The target is a polymer-forming cytoskeletal protein from an unclassified Polaromonas, possibly just one domain of it.

Target sequence: MTATSTAFPAHAAGPSAFGAGATELAGSRPAPSLLVVANSEPSDARDRAIAPANPEIDQFIKDIDADKVLLIPAGVRIKSDLVSNGNAVVISGVVEGRINAGSAPVIVKQGGEVVGAIESDEYVVVAGTVTSVEKDGDAVVTKGLLILAATGSIKGTVAYGRQRAYEGGTLSGRAVPFAERTNA

Starting minibinder: SIPPNVVRVVVESRAGLPAVRRLARQLARAQRRNGGAFPKYRGRRARSAYVEQDPDDPDTYYIYIVLD

Predicted complex (target, then binder):
């Protein structure tokens, strides 16, 4: 099981995405807790300012047409399956459901979460969390490119045409080759 | 109890009503355009959307998308 085998080819981080432990630079320690924020979250940009950025996905975000996007905002959990035809789906909040974006991309931003599955023919970027509902069920299915960012976490089965995983990103589950027969 | 021309979407939010309304508008727009947003209602266009807060749980909202 040591084969993190997700690493072919195209990755800036290299196949050595082995070890979340290799990221023990400062700041990797679990928050010890007691950071009591006395007031609510006014401009608590503080959280935002502290959270690590994901420069590896900035270009994907910049390429999203603001007129053709379905944005799931932070702080919101929607319980619904979603489909898209031509609209990118950008997830800063939580989706409990299956997302089928067709030929449009899906981006799960840091802090975003999907409990269900994501399908896209173009690409899927995971900088947040995707968790399959069923044990061993699909989490991400794409004919195109799966990008697992440094802050991303996927639990479940992934199927992709190509993949690019950055050091720090994790997959707990199985990776299988995308097959044409799954494109109905 | 839900009419057949209405989609009800359950949303939990601590970001408050403005964020939920913003989501409701995006969902309605997506369902109004040919691509749709809801698999079960493919091809049925949204006419309007509105949001109600759960009377017993202030963090729970219901988005209602009214279809043609």
């Amino acid at each position: 099981m040591t084969a993190t085998s997700t690493a072919f080819p195209a990755h800036a981080a290299g196949p050595s995405a082995f070890g979340a432990g290799a990221t023990e630079l400062a700041g990797s320690r679990p928050a010890p807790s007691l950071l009591v924020v006395a007031n609510s979250e006014p401009s608590d940009a503080r959280d935002r300012a502290i959270a690590p950025a994901n420069p590896e996905i900035d270009q994907f975000i910049k390429d999203i047409d603001a007129d053709k996007v379905l944005l799931i905002p932070a702080g919101v959990r929607i319980k619904s399956d979603l489909v898209s035809n031509g609209n990118a789906v950008v997830i800063s909040g939580v989706v409990e459901g299956r997302i089928n974006a067709g030929s449009a991309p899906v981006i799960v931003k840091q802090g975003g979460e999907v409990v269900g599955a994501i399908e896209s023919d173009e690409y899927v970027v995971v900088a947040g969390t995707v968790t399959s509902v069923e044990k061993d069920g699909d989490a991400v299915v794409t004919k195109g490119l799966l990008i697992l960012a440094a802050t991303g976490s996927i639990k479940g089965t992934v199927a992709y045409g190509r993949q690019r995983a950055y050091e720090g990103g994790t997959l707990s589950g199985r990776a299988v080759p995308f097959a044409e027969r799954t494109n109905a | 109890s839900i009419p057949p021309n209405v989609v009800r979407v359950v949303v939990e939010s601590r970001a408050g009503l403005p964020a939920v309304r913003r989501l409701a508008r995006q969902l309605a727009r997506a369902q109004r355009r040919n691509g749709g947003a809801f698999p079960k209602y493919r091809g049925r266009r949204a006419r309007s959307a509105y949001v109600e807060q759960d009377p017993d749980d202030p963090d729970t909202y219901y988005i209602y998308i009214v279809l043609d």

Every structure and binding effect described here is computed, not measured.

The first candidate modifies the binder with isoleucine in place of Ala30, and its predicted affinity rises sharply. In the binder's first helix, the alanine only grazes the target's Asn87, whereas isoleucine rests against both Asn87 and Leu70. Binder Gln26 also reaches Leu70, although binder Ser13 loses a hydrogen bond to target Gly75 and binder Leu23 leaves target Pro73. The larger hydrophobic side chain probably fills space that alanine left empty. This design becomes the template, the best so far, on which further replacements are made.

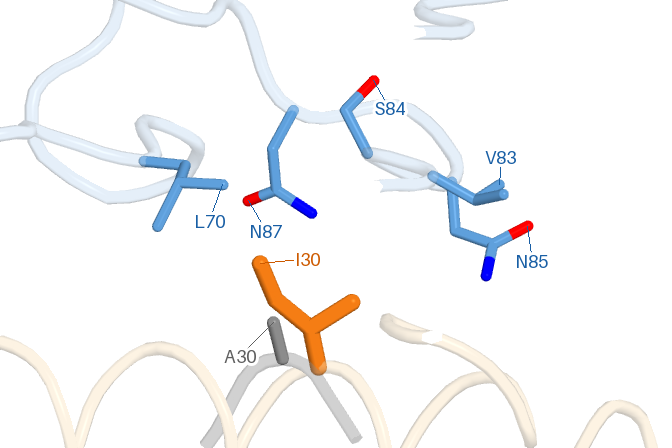
Isoleucine in place of binder Ala30 near target Leu70, Asn85 and Asn87, with the old side chain gray, the new one orange and target residues blue. The close-ups each come from a single predicted structure, whose polar contacts are dashed; a bond that most other predictions lack is treated as absent in the text.

For predicted binding, leucine in place of both Val9 and Glu12 is strongly detrimental. Both sit in the binder's first strand, which pairs with a target strand. Leu9 has only a glancing contact with target Ile78, where valine packed against it. Leu12 keeps the backbone hydrogen bond to target Arg77 but cannot form glutamate's salt bridges to Arg77 and Lys79. Binder Val10 also loses its hold on Lys79, so weaker pairing and lost charge attraction may both contribute. The template stays.

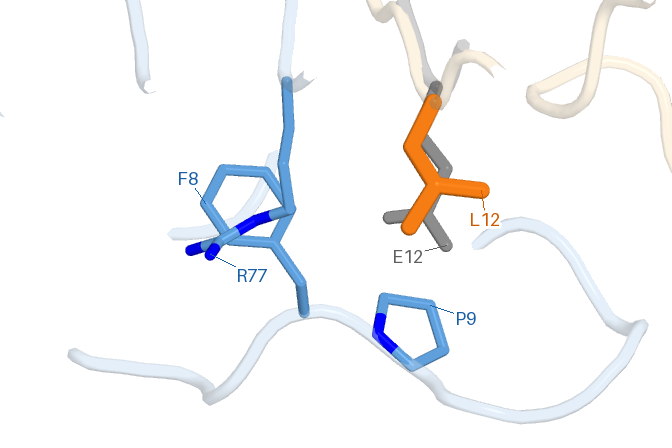
Leucine in place of binder Glu12 near target Phe8, Pro9 and Arg77, with the old binder laid onto the new pose.

With proline in place of Val10 and phenylalanine in place of Leu23, the expected effect on affinity is a large loss. Proline has no backbone NH to donate, and the binder strand's hydrogen bond to target Lys79 disappears. On the helix, Phe23 extends leucine's contact with target Ile78 to Ile72, Pro73 and Val76, but binder Leu27 and Ile30 let go of target Leu70 and Asn87, respectively. I suspect the broken strand pairing, though the ring may also displace the helix. Neither replacement is kept.

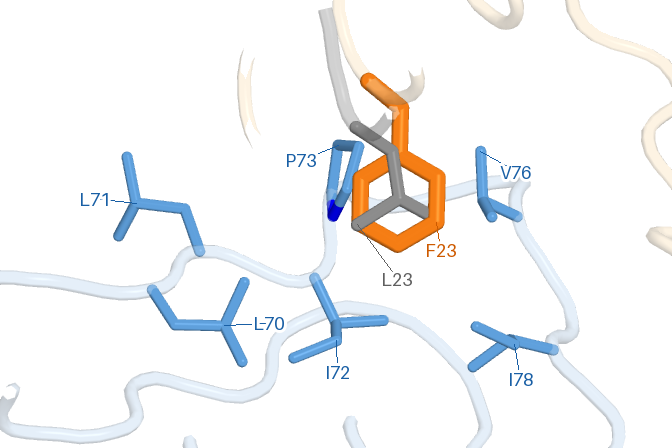
Phenylalanine in place of binder Leu23, with target Leu70, Ile72, Pro73, Val76 and Ile78.

The modelled affinity conferred by isoleucine in place of Ala15 and glutamate in place of Arg33 exceeds that of the template. In the loop after the binder's first strand, Ala15 only brushes target Ala74, Gly75 and Val76, while isoleucine settles against Val76. Helix position 33 has no steady target contact with either residue. The new hydrophobic contact is the visible explanation, but the charge reversal could matter too. Both replacements enter the template.

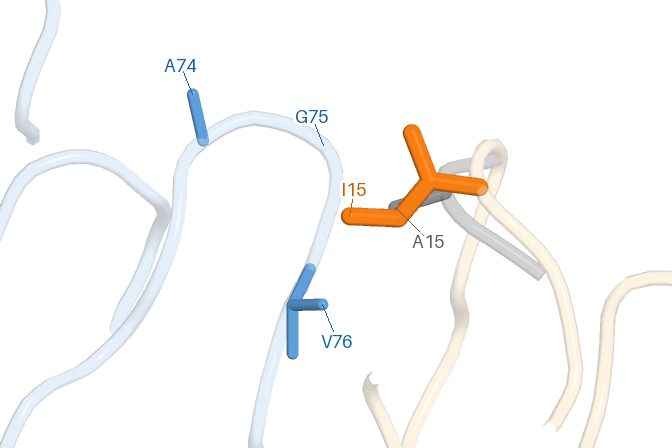
Isoleucine in place of binder Ala15, beside target Ala74, Gly75 and Val76.

With leucine in place of Ile15 and histidine in place of Gly36, the complex is predicted to be less stable. Leu15 keeps the contact with target Val76 and adds Pro73 and Gly75. His36, in the loop after the binder's helix, retains glycine's backbone hydrogen bond to target Asn85 and adds packing on Val83. Binder Asn34, however, loses its own bond to Asn85. The contacts do not explain this well; perhaps the loop needs glycine's flexibility. The template is unchanged.

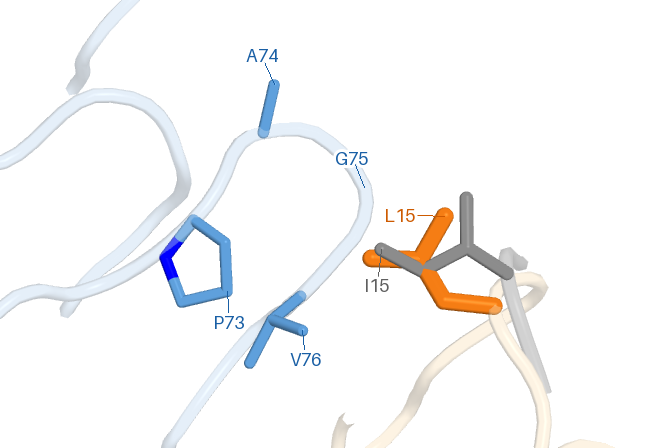
Leucine in place of binder Ile15, with target Pro73, Ala74, Gly75 and Val76.

The next candidate carries histidine in place of Arg29 and methionine in place of Phe38, and its computed affinity falls. From the binder's helix, arginine hydrogen-bonds to target Asn87 and the backbone of Val69. The shorter histidine makes no lasting contact, and binder Gln26 stops packing on target Leu71. Loop position 38 only skims the target around Ser80 and Asp81 either way, so losing arginine's reach seems the likelier cause. Both replacements are dropped.

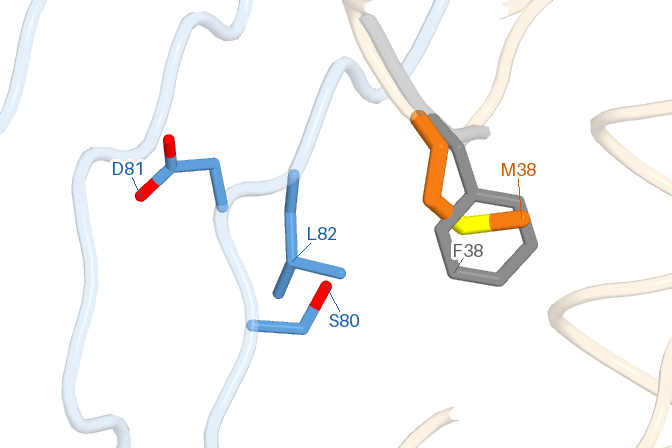
Methionine in place of binder Phe38, near target Ser80, Asp81 and Leu82.

Histidine in place of Ile15, together with alanine in place of Leu23, is predicted to be very detrimental to binding. His15 trades packing on target Val76 for contacts with Ala74 and Gly75, including a hydrogen bond to the Ala74 backbone. Ala23 scarcely reaches target Ile78, which leucine covered, and binder Val9 loses Ile78 as well. The added polar contact apparently cannot offset so much lost hydrophobic packing, and the template stands.

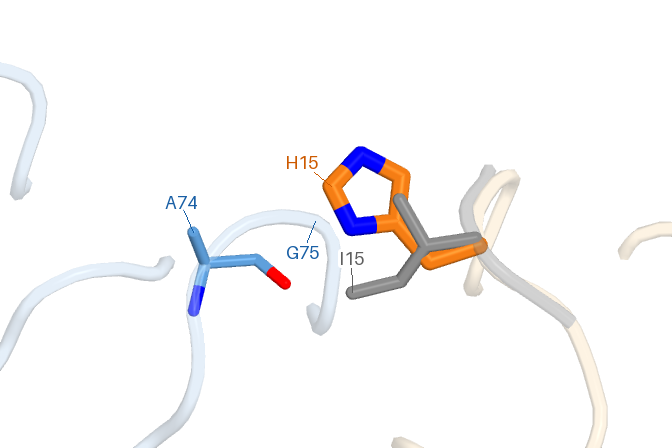
Histidine in place of binder Ile15 near target Ala74 and Gly75, with the old binder laid onto the new pose.

The expected effect of threonine in place of Val9 and leucine in place of Ala37 is a steep drop in affinity. Thr9 still packs on target Ile78. Leu37, in the binder's loop, keeps alanine's backbone hydrogen bond to target Val83 and gains contact with Leu82. Elsewhere, binder Leu23 loses Ile78 and binder Asn34 loses its bond to target Asn85. A hydroxyl in a hydrophobic patch or crowding of the loop could be responsible, but the pair cannot be separated. Neither is carried forward.

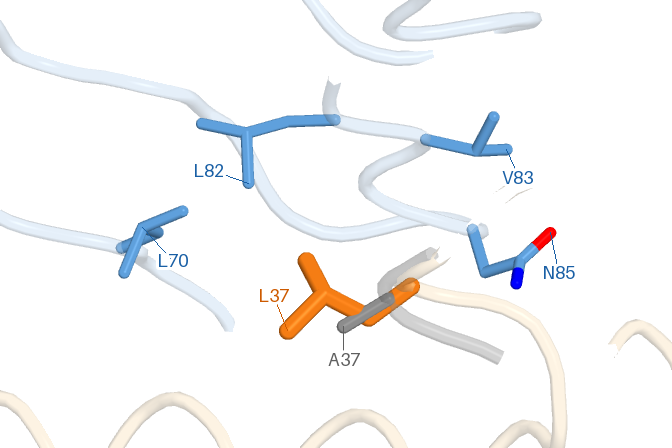
Leucine in place of binder Ala37, with target Leu70, Leu82, Val83 and Asn85.

With proline in place of Glu12 and arginine in place of Gln26, modelled affinity trails the template's by a wide margin. The binder has no reliable placement, so new contacts cannot be read. In the template, Glu12 supplies salt bridges and a backbone bond to target Arg77, while Gln26 lies on target Leu70 and Leu71 and hydrogen-bonds to the Leu71 backbone. Proline removes the charge and suits strand pairing poorly, and arginine may not reproduce glutamine's fit. The template is retained.

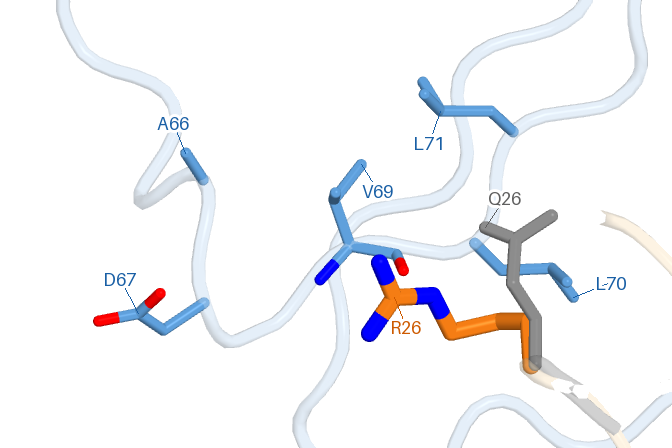
Arginine in place of binder Gln26 near target Asp67, Val69, Leu70 and Leu71, with the variant laid onto the earlier design's pose.

With phenylalanine in place of Ser13, the predicted complex is much less stable. Serine, at the end of the binder's first strand, only lightly touches target Gly75 and Val76, yet this single replacement leaves the binding pose uncertain. There is probably no room for a ring where the target turns. Serine stays.

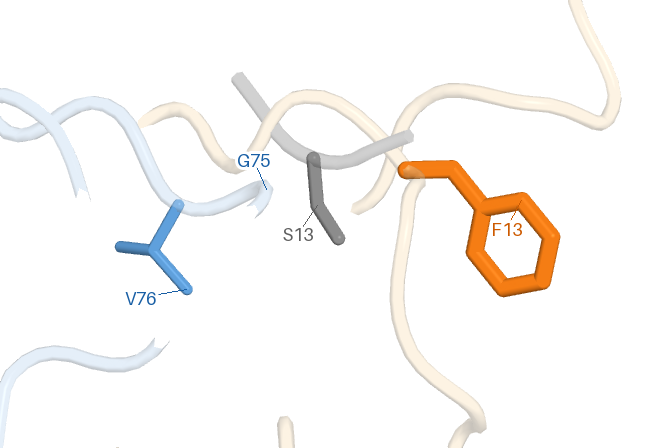
Phenylalanine in place of binder Ser13, beside target Gly75 and Val76.

When the binder takes histidine in place of Ser13 and glutamate in place of Pro39, its computed affinity falls steeply. Again no dependable pose emerges. Histidine puts another ring at position 13, and glutamate removes a loop proline that lies against target Asp81, Leu82 and Val83, potentially bringing a negative charge near Asp81. Either could be costly, and neither is adopted.

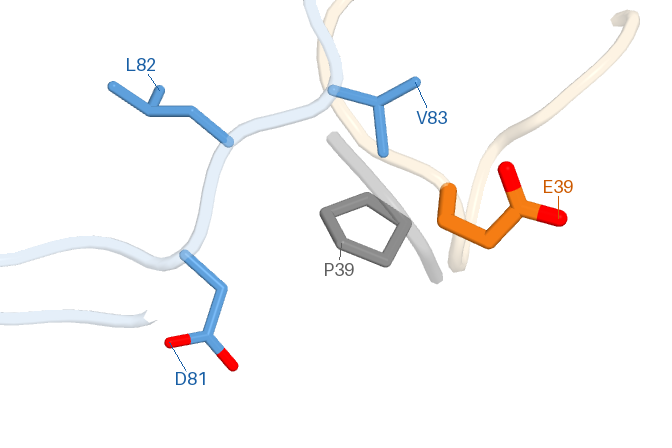
Glutamate in place of binder Pro39 near target Asp81, Leu82 and Val83, with the variant laid onto the earlier design's pose.

For modelled binding, alanine in place of Arg14 with threonine in place of Leu27 is detrimental. Binder loop position 14 hydrogen-bonds to target Gly75 through its backbone, and alanine preserves that. On the helix, the shorter, more polar threonine hardly meets target Leu70, where leucine packed, and binder Gln26 loses its packing on target Leu71. Thinner hydrophobic coverage is the more plausible cause. The template remains as it is.

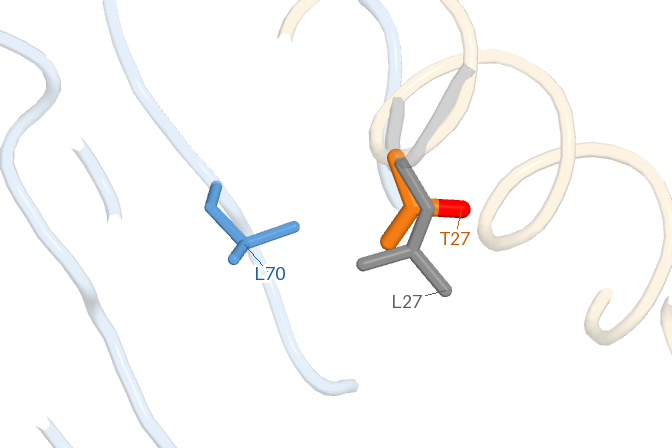
Threonine in place of binder Leu27 near target Leu70, with the old binder laid onto the new pose.

With histidine in place of Ser13 and phenylalanine in place of Pro39, the expected effect on affinity is severely detrimental. The binder cannot be placed with confidence. Phenylalanine avoids a charge where proline met target Asp81, Leu82 and Val83, but the ring at position 13 could explain the loss alone, so this says little about position 39. Both replacements are set aside.

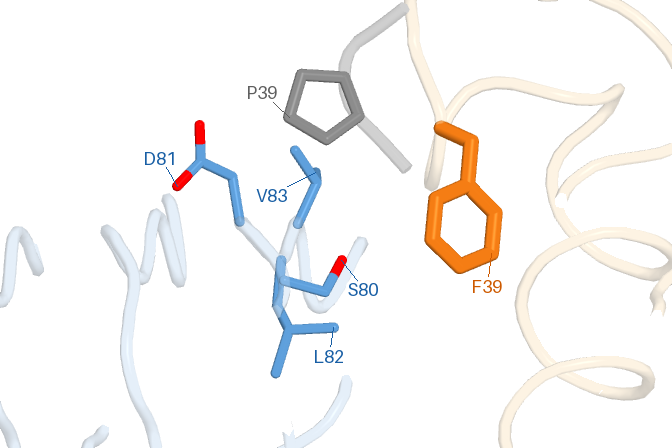
Phenylalanine in place of binder Pro39 near target Ser80, Asp81, Leu82 and Val83, with the variant laid onto the earlier design's pose.

The predicted affinity conferred by glutamate in place of Val11 is far below the template's. Valine packs from the binder's strand onto target Ile78, whereas glutamate merely grazes Arg77 and Lys79 without forming a salt bridge. Binder Val9 loses Ile78 and Val10 loses Lys79, despite new contacts from binder Ile15 and Leu23 to target Pro73 and Val76. Position 11 appears to face the hydrophobic side of the paired strands, where a charge fits badly. Valine stays.

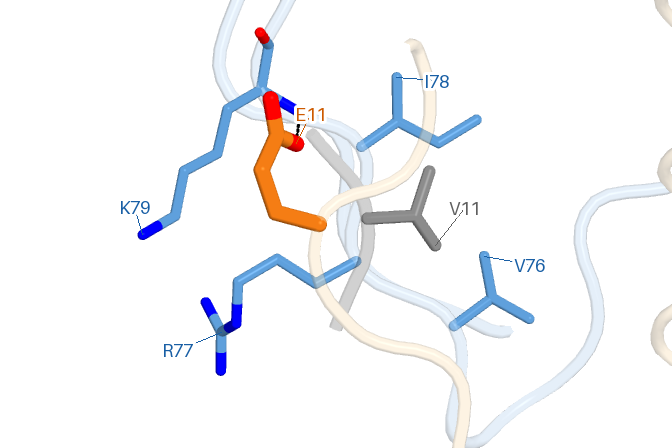
Glutamate in place of binder Val11, with target Val76, Arg77, Ile78 and Lys79.

With isoleucine in place of Arg42 and valine in place of Ala49, the modelled complex is more stable. Arginine in the binder's loop hardly contacts target Val83, while isoleucine packs against it, a natural hydrophobic match. Position 49, in the binder's second strand, has no steady target contact before or after, although valine's preference for strands could support the fold. The credit cannot be divided, and both join the template.

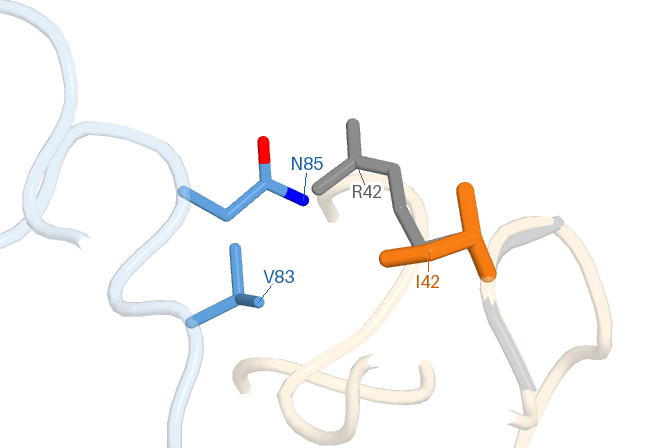
Isoleucine in place of binder Arg42, near target Val83 and Asn85.

This candidate has serine in place of Glu12 and asparagine in place of Ala19, and its predicted affinity declines. Ser12 keeps the backbone bond to target Arg77 but gives up the packing and salt bridges with Arg77 and Lys79. Helix position 19 stays at the fringe of target Pro73 and Val76, and binder Asn34 stops packing on target Asn85. Every replacement of Glu12 accompanies a predicted loss, suggesting that its charge matters, though none is tested alone. The template holds.

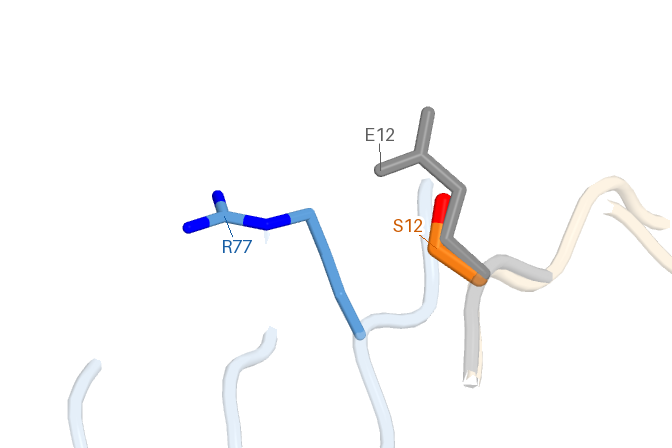
Serine in place of binder Glu12 near target Arg77, with the old binder laid onto the new pose.

The best design overall therefore carries Ile15, Ile30, Glu33, Ile42 and Val49. It has a confidently modelled interface and is predicted to bind far better than the starting binder.

Final sequence: SIPPNVVRVVVESRIGLPAVRRLARQLARIQRENGGAFPKYIGRRARSVYVEQDPDDPDTYYIYIVLD

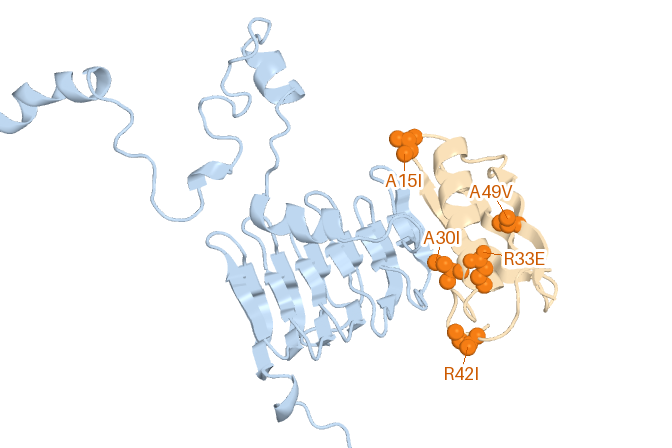
The final complex, with the target pale blue, the binder pale orange and side chains that differ from the start as orange spheres.

Against this target, the predictions favor an intact binder strand paired with target Arg77 to Lys79. That means valines at binder positions 9 and 11 against Ile78, a backbone free to hydrogen-bond at 10, glutamate at 12 for the two basic side chains, and a small residue at 13. On the binder's helix, they favor Leu23, Leu27 and Ile30 covering target Ile78 and Leu70, with Gln26 and Arg29 supplying hydrogen bonds. Ile30 is the only gain isolated by a single replacement. In the binder's loops, they favor isoleucines at 15 and 42 against target Val76 and Val83, with Ala37 and Pro39 retained along Asp81 to Val83. The clearest things to avoid are a ring at 13 and a negative charge at 11. Paired replacements also argue against proline in the first strand and against smaller or more polar residues over the target's hydrophobic patches.